Nanobody mutations against a SiaC family protein

The target is a SiaC family regulatory phosphoprotein domain-containing protein, possibly just one domain of it, from a Crocinitomicaceae bacterium. Its site consists mostly of loops, offering hydrophobic and charged side chains.

Target sequence: MLEHFTHKGDVKSPNIILDPAGVMEFQGRSLPENAKEIFTPVFEWMNKYSENPAQTTDINFKLEYFNTTSSKMIFEVLKIAESLIKDGHKVNLNWHYEREDPDLKDEGVLISSNLDVELNFVEIDEFDFDHF

Starting nanobody (VHH): DVQLVESGGGLVQAGGSLGLSCAASGTISNPLLMGWYRQAPGKQREMVATSFSNGRTIYADSAKGRFTISRDNAKNTVYLQMNSLKPEDTAVYYCNYDVEGPDGDLEDYWGQGTQVTVSS

Here is the predicted structure of the unmutated complex.
Amino acid sequence: MLEHFTHKGDVKSPNIILDPAGVMEFQGRSLPENAKEIFTPVFEWMNKYSENPAQTTDINFKLEYFNTTSSKMIFEVLKIAESLIKDGHKVNLNWHYEREDPDLKDEGVLISSNLDVELNFVEIDEFDFDHF
Amino acid sequence: DVQLVESGGGLVQAGGSLGLSCAASGTISNPLLMGWYRQAPGKQREMVATSFSNGRTIYADSAKGRFTISRDNAKNTVYLQMNSLKPEDTAVYYCNYDVEGPDGDLEDYWGQGTQVTVSS
């Protein structure tokens, strides 16, 4: 039985919520010194989830800032999503960016460029994260 | 070696204003973030305001609308303008810089702190 995964975010590390019902959230900012320690459990959870995924998987990227190491971690998340898609499962990859920050949209294009996935770009006015 | 030096702390009456600054002594490459934390006696250190290299800023709820962070990238200097100060703002204020090296490794720098005291 797969349970909810949570990682509470702060100013430098992302808020992460992974729901076995197929909703996954990456929120805030990501430039942690320990990115692999944060993301390795995420990859393990998602790989286990992939054994019996929900009918629809929604992965929401709501990251207003991230560093080079974090972009590598995001790439690995997208690789797992690519595997789900190739296995015939429905996956929505929602990349949120602010209207006044088109560079963030371009980062999504770059990170996904070597994968056979399609990002849904979601333009917003301003990120609003309830807590850190 | 790089040292961060805060200045601008002191004693102020409630409702008053203070400006803090923090400069690096030594050579430091463009920081990913420059920020301010504070620690009151008997409490844990908490973030007050952070400025990211792309111009984004974030504030703790307690600081929103009263405090303004700014940075001067050419001088590797970060500022905190504190208005409408309250006794609850009394704390040691620390600046924090994070610098990303060539391989993505992070170096975390902290100042020694400057005391801010707000009297009622």
């Amino acid at each position: 039985m797969l349970e909810h995964f949570t990682h509470k975010g702060d100013v430098k590390s992302p808020n992460i919520i992974l729901d076995p019902a197929g909703v996954m959230e990456f929120q805030g900012r990501s430039l942690p010194e320990n990115a692999k320690e944060i993301f390795t459990p995420v990859f393990e959870w998602m790989n286990k989830y992939s054994e019996n995924p929900a009918q629809t998987t929604d992965i929401n990227f709501k990251l207003e800032y991230f560093n080079t190491t974090s972009s590598k971690m995001i790439f690995e998340v997208l690789k797992i999503a690519e595997s789900l898609i190739k296995d015939g499962h429905k996956v929505n990859l929602n990349w949120h960016y602010e209207r006044e920050d088109p560079d963030l949209k371009d980062e999504g294009v770059l990170i996904s460029s070597n994968l056979d996935v399609e990002l849904n770009f979601v333009e917003i006015d301003e990120f609003d994260f309830d807590h850190f | 070696d790089v040292q961060l030096v805060e200045s601008g702390g002191g004693l102020v009456q409630a409702g008053g204003s203070l400006g803090l600054s923090c400069a690096a002594s030594g050579t430091i490459s463009n920081p990913l973030l420059m920020g301010w934390y504070r620690q009151a006696p008997g409490k844990q250190r908490e973030m007050v305001a952070t400025s990211f290299s792309n111009g984004r800023t974030i504030y703790a709820d307690s600081a929103k609308g009263r405090f303004t962070i700014s940075r001067d990238n050419a001088k590797n200097t970060v500022y905190l303008q504190m208005n409408s100060l309250k006794p609850e703002d009394t704390a040691v204020y620390y600046c924090n810089y994070d610098v990303e090296g060539p391989d993505g490794d992070l170096e975390d720098y902290w100042g020694q702190g400057t005391q801010v005291t707000v009297s009622s």

The structures and binding effects described here all come from prediction, and none has been measured. Numbering is sequential along each chain rather than by an antibody scheme. Every mutation is in the binder, and each variant is compared with the baseline, the best design up to that point.

1. F52D changes a CDR2 ring that packs against target R29, L31 and Y65. The variant is disfavored by the calculation. Aspartate keeps only the Y65 contact, and new hydrogen bonds elsewhere apparently cannot make up for the lost packing.

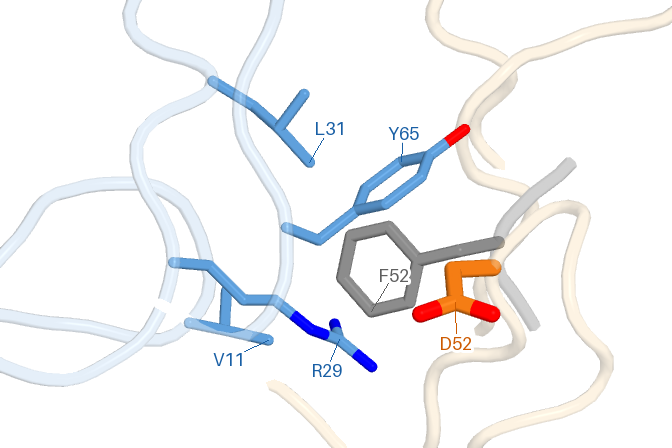
Close-up of F52D with target V11, R29, L31 and Y65, showing the old side chain in gray, the new one in orange and target residues in blue. Only one of the repeated predictions is pictured each time, with dashes for its possible hydrogen bonds; some don't hold up in repeat predictions, and the text doesn't count them.

2. N54S shortens a CDR2 residue resting on target Y65. This is predicted to diminish binding. Serine makes no lasting contact, the pose shifts, and binder S53 loses its hydrogen bond to Y65. The position probably needs enough bulk to reach the tyrosine.

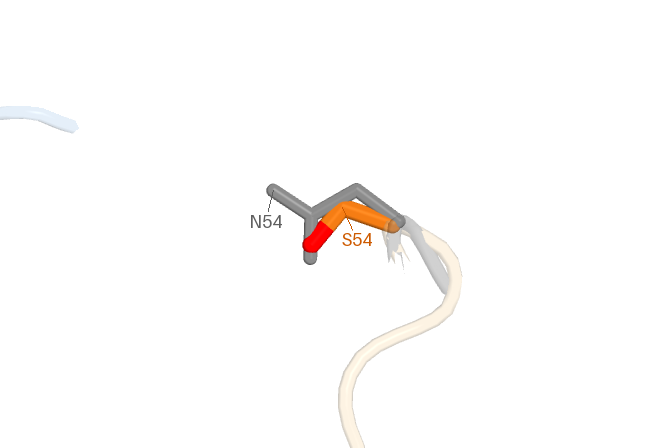
Close-up of N54S, with the old binder laid onto the new pose and no target residue near enough to draw.

3. L32M replaces a CDR1 leucine that touches only target L31. The predicted effect is positive, and M32 joins the baseline. Methionine reaches L31, Y65 and N67, while the backbone of binder G104 and D105 gains hydrogen bonds around target N67 and T69. A longer, flexible chain seems to fit this surface better.

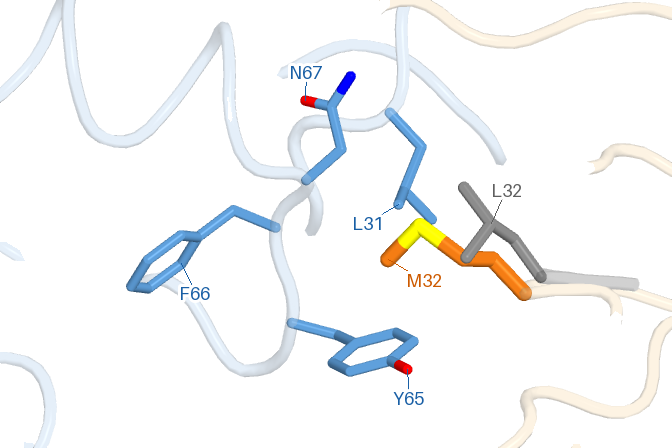
Close-up of L32M with target L31, Y65, F66 and N67.

4. D103E lengthens a CDR3 residue whose backbone hydrogen-bonds to target T69. The variant is inferior by the score. Glutamate only grazes T69 and K72, and binder D105 stops packing on T69. The longer side chain may unsettle the loop without finding a partner.

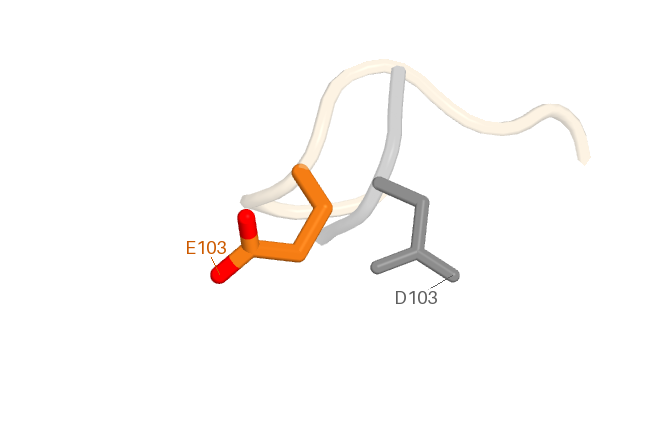
Close-up of D103E, with no target residue near enough to draw.

5. R56Y swaps a CDR2 arginine that forms salt bridges with target E64, E98 and D101 and hydrogen-bonds to the E64 backbone. It is expected to reduce affinity sharply. Tyrosine merely packs on E64, so the likely cost is the loss of charge pairing with this acidic cluster.

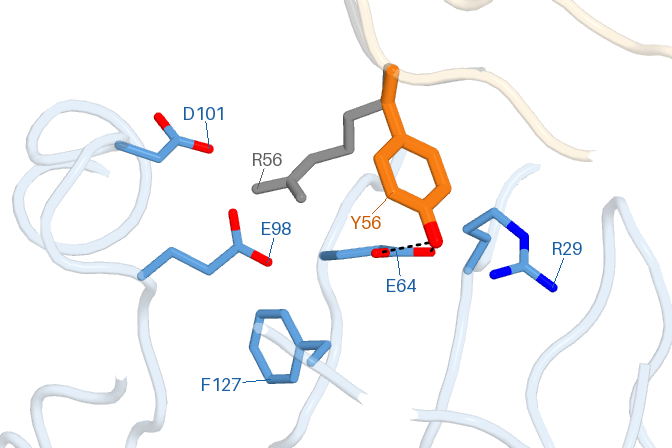
Close-up of R56Y with target R29, E64, E98, D101 and F127.

6. D98Q neutralizes a CDR3 aspartate that has a salt bridge to target K12. The calculation strongly disfavors it. Glutamine still hydrogen-bonds to K12, but binder N96 and D108 both lose their links to the lysine. The aspartate appears to hold a larger polar network together.

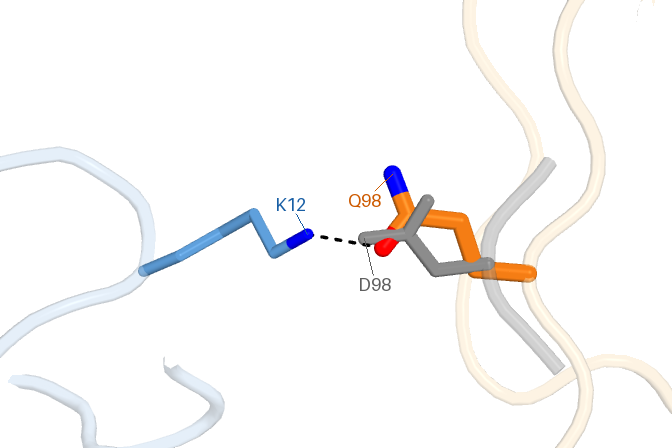
Close-up of D98Q with target K12.

7. L106V trims a CDR3 leucine that now lies against target L31 and N67. The change is predicted to boost binding and is carried forward. Valine packs on L31, P32 and E33, and binder L33 regains contact with L31. A compact hydrophobic group probably sits more easily against this loop.

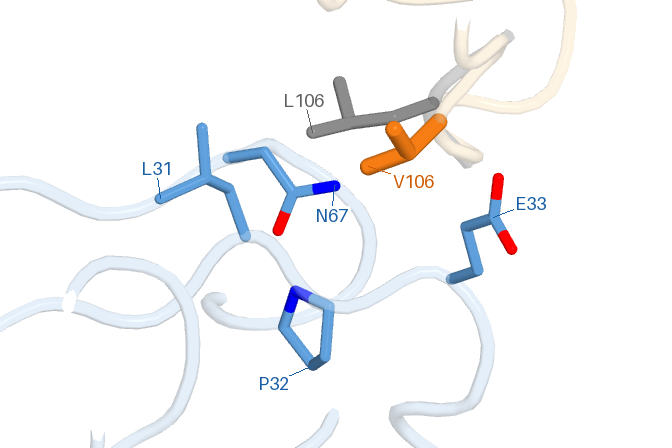
Close-up of L106V with target L31, P32, E33 and N67.

8. E100G removes a CDR3 side chain from a position that hydrogen-bonds to target T68, including its backbone. The predicted effect is strongly negative. Glycine has no stable contact, and the backbone hydrogen bonds from binder G104 and D105 to target N67 and T69 also vanish. Losing an anchor while adding flexibility plausibly loosens this stretch of CDR3.

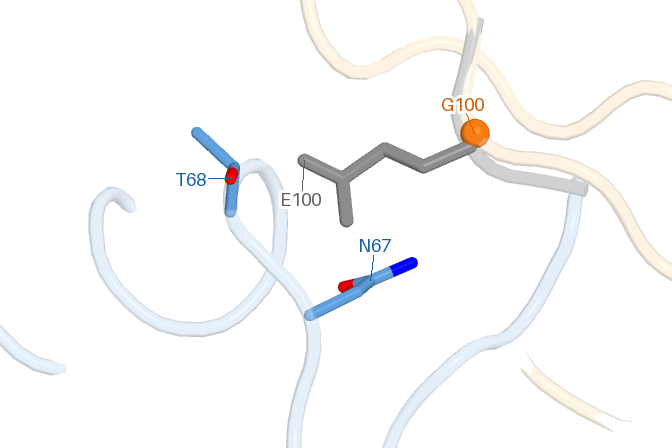
Close-up of E100G with target N67 and T68.

9. R56E reverses the charge of the arginine paired with target E64, E98 and D101. This variant is expected to reduce affinity. Glutamate sits near the like charges of E64 and E98, presumably trading attraction for repulsion. The contacts do not explain why the predicted penalty is smaller than for tyrosine.

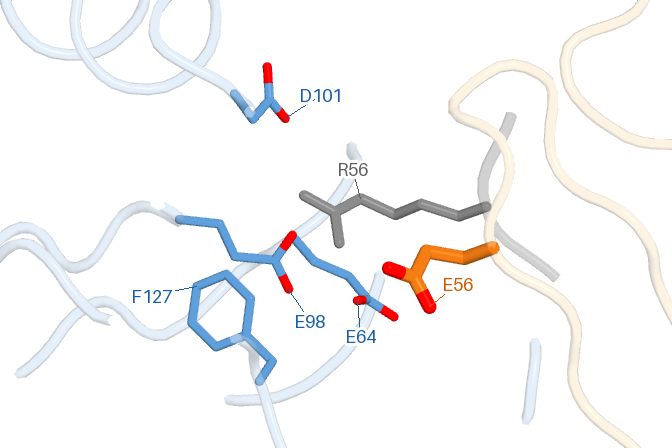
Close-up of R56E with target E64, E98, D101 and F127.

10. T50D puts a charge at a CDR2 position that packs on target V11. It is predicted to diminish binding greatly. Aspartate hardly reaches V11, and a carboxylate beside a nonpolar side chain probably gives up water with little in return.

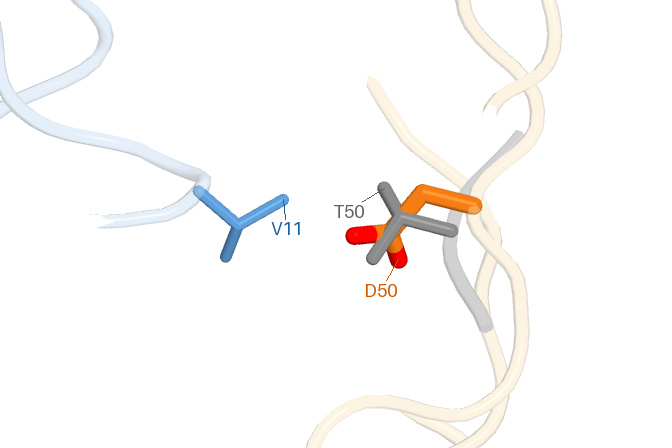
Close-up of T50D with target V11.

11. R56Y returns on the baseline carrying V106, where the arginine still bridges target E64, E98 and D101. It is far inferior by the score. Tyrosine packs on E64 and E98 without salt bridges, and binder G104 and D105 lose their backbone hydrogen bonds to the target. Ring packing again seems a poor substitute for positive charge.

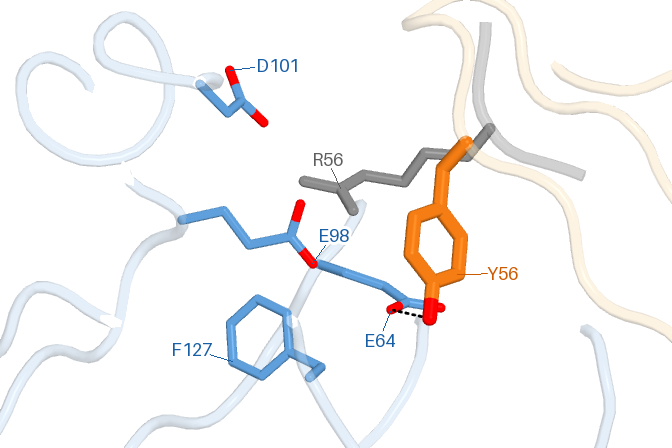
Close-up of R56Y with target E64, E98, D101 and F127.

12. N54H places a ring at the CDR2 position where asparagine rests on target Y65. The calculation favors it, and H54 enters the baseline. Histidine keeps the Y65 contact and adds a hydrogen bond to target E64, while binder R56 exchanges its salt bridge with D101 for one with E126. Either the ring's packing or the new polar contacts could account for the gain.

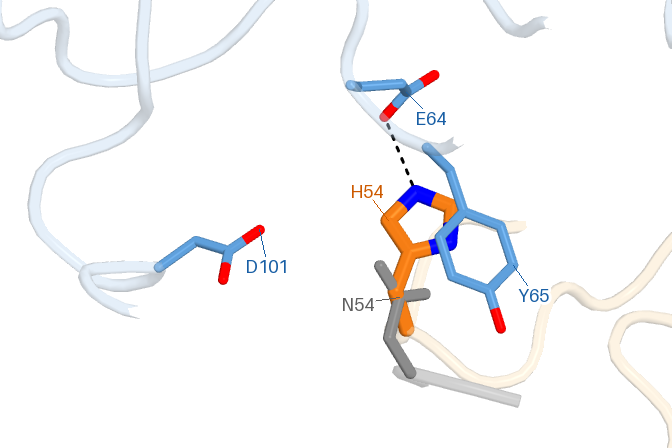
Close-up of N54H with target E64, Y65 and D101.

13. F52W enlarges the ring that now packs on target V11, R29, L31 and Y65. The predicted effect is negative. Tryptophan keeps these contacts and adds K12, but binder T50 loses V11. The bigger ring may crowd a space that phenylalanine already fills.

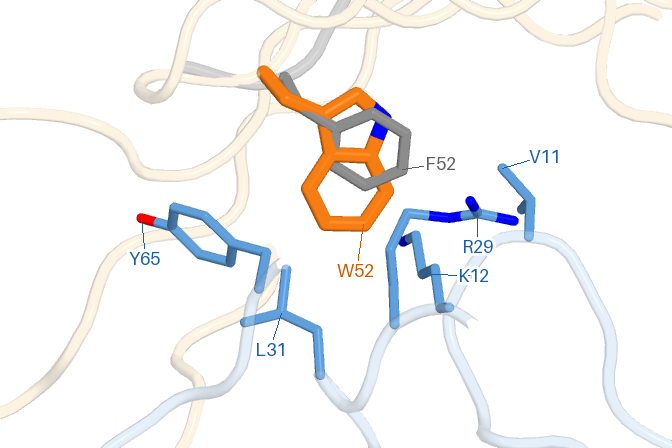
Close-up of F52W with target V11, K12, R29, L31 and Y65.

14. V106S substitutes a polar residue for the valine touching target L31, P32, E33 and N67. It is disfavored by the calculation. Serine hydrogen-bonds to N67 and to the backbone of L31 and P32, but the packing is gone. Those bonds probably do little more than replace bonds to water.

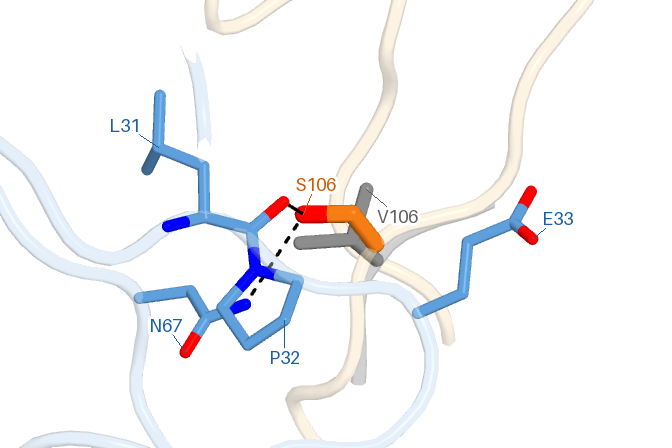
Close-up of V106S with target L31, P32, E33 and N67.

15. M32F puts an aromatic ring where methionine meets target L31, Y65 and N67. This is predicted to diminish binding. Phenylalanine touches the same residues, so the contacts offer no explanation, although a rigid ring may adapt less well than methionine.

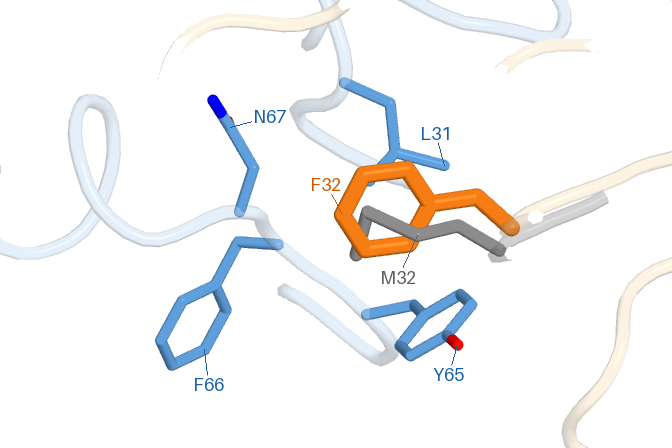
Close-up of M32F with target L31, Y65, F66 and N67.

16. D103S removes the charge from a CDR3 residue that now only brushes target T69 and K72. Predicted binding is essentially unchanged, and the baseline keeps D103. Serine is just as peripheral, while binder D105 gains packing on T69 and S53 loses its hydrogen bond to Y65. A short side chain seems sufficient here, charged or not.

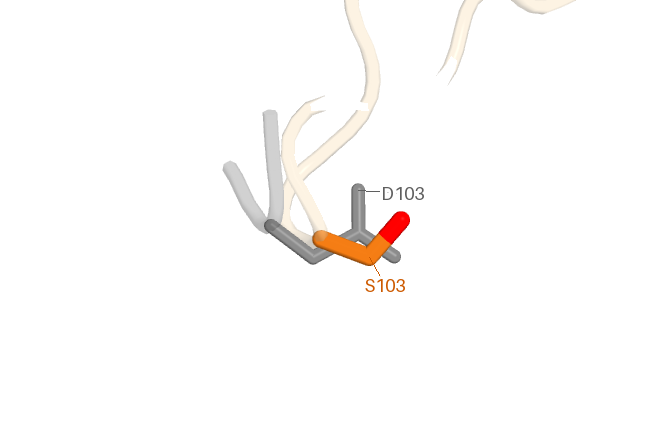
Close-up of D103S, with no target residue near enough to draw.

17. H54F replaces the histidine that hydrogen-bonds to target E64 and packs on Y65. The predicted effect is neutral, so H54 stays. Phenylalanine packs on both residues without the hydrogen bond. Together with the serine and asparagine results, this suggests that ring packing matters more than that bond.

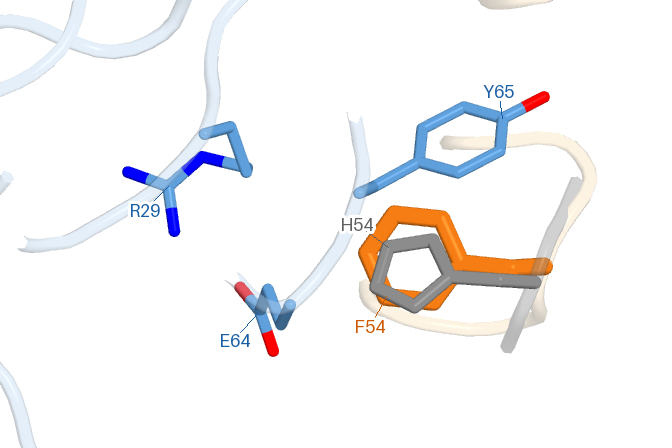
Close-up of H54F with target R29, E64 and Y65.

18. R56V shortens the arginine that now bridges target E64, E98 and E126 and hydrogen-bonds to the F127 backbone. A large reduction in affinity is expected. Valine retains only packing on E64, and binder H54 loses its hydrogen bond to that residue. Valine appears to lack both the reach and the charge this cluster needs.

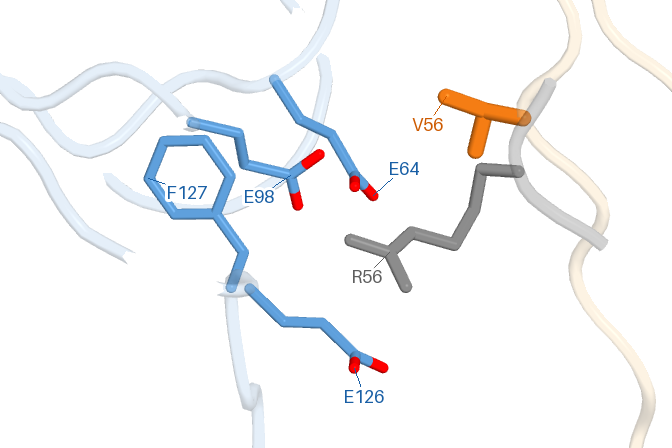
Close-up of R56V with target E64, E98, E126 and F127.

The best design overall is L32M/N54H/L106V. It is far superior to the start by the score, and its interface is predicted with confidence.

Final sequence: DVQLVESGGGLVQAGGSLGLSCAASGTISNPMLMGWYRQAPGKQREMVATSFSHGRTIYADSAKGRFTISRDNAKNTVYLQMNSLKPEDTAVYYCNYDVEGPDGDVEDYWGQGTQVTVSS

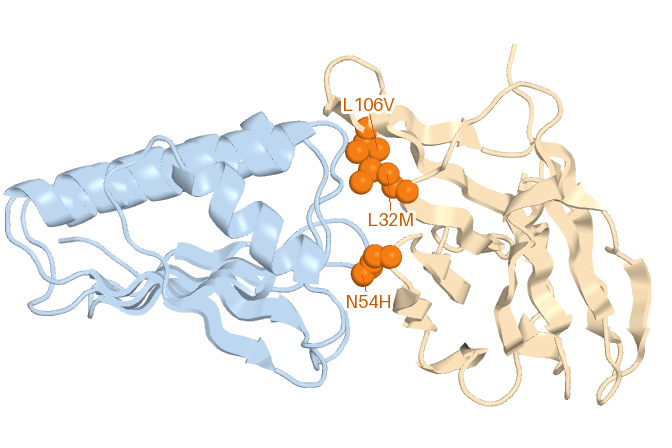
The whole final complex, with the target in pale blue, the binder in pale orange and the side chains that differ from the start as orange spheres.

The predictions favor a binder with well-fitted packing held by polar anchors. Binder R56 supplies a long, positive side chain to target E64, E98 and E126. Binder D98, supported by N96 and D108, pairs with target K12. Binder E100 hydrogen-bonds to target T68 and seems to steady the CDR3 backbone against N67 and T69.

For packing, the calculation prefers phenylalanine at binder position 52 against target V11, R29, L31 and Y65, and flexible methionine at 32 against L31, Y65 and N67. It favors a histidine or phenylalanine ring at 54 beside target E64 and Y65, compact valine at 106 against L31 to E33, and uncharged threonine at 50 beside V11. Binder position 103 accepts aspartate or serine, with glutamate disfavored.

The changes to avoid, by these predictions, are replacing the anchors, adding negative charge at binder positions 50, 52 or 56, shrinking 54 or 106 to serine, and adding ring bulk at 32 or 52. Extra contacts or hydrogen bonds do not by themselves improve predicted binding at this site.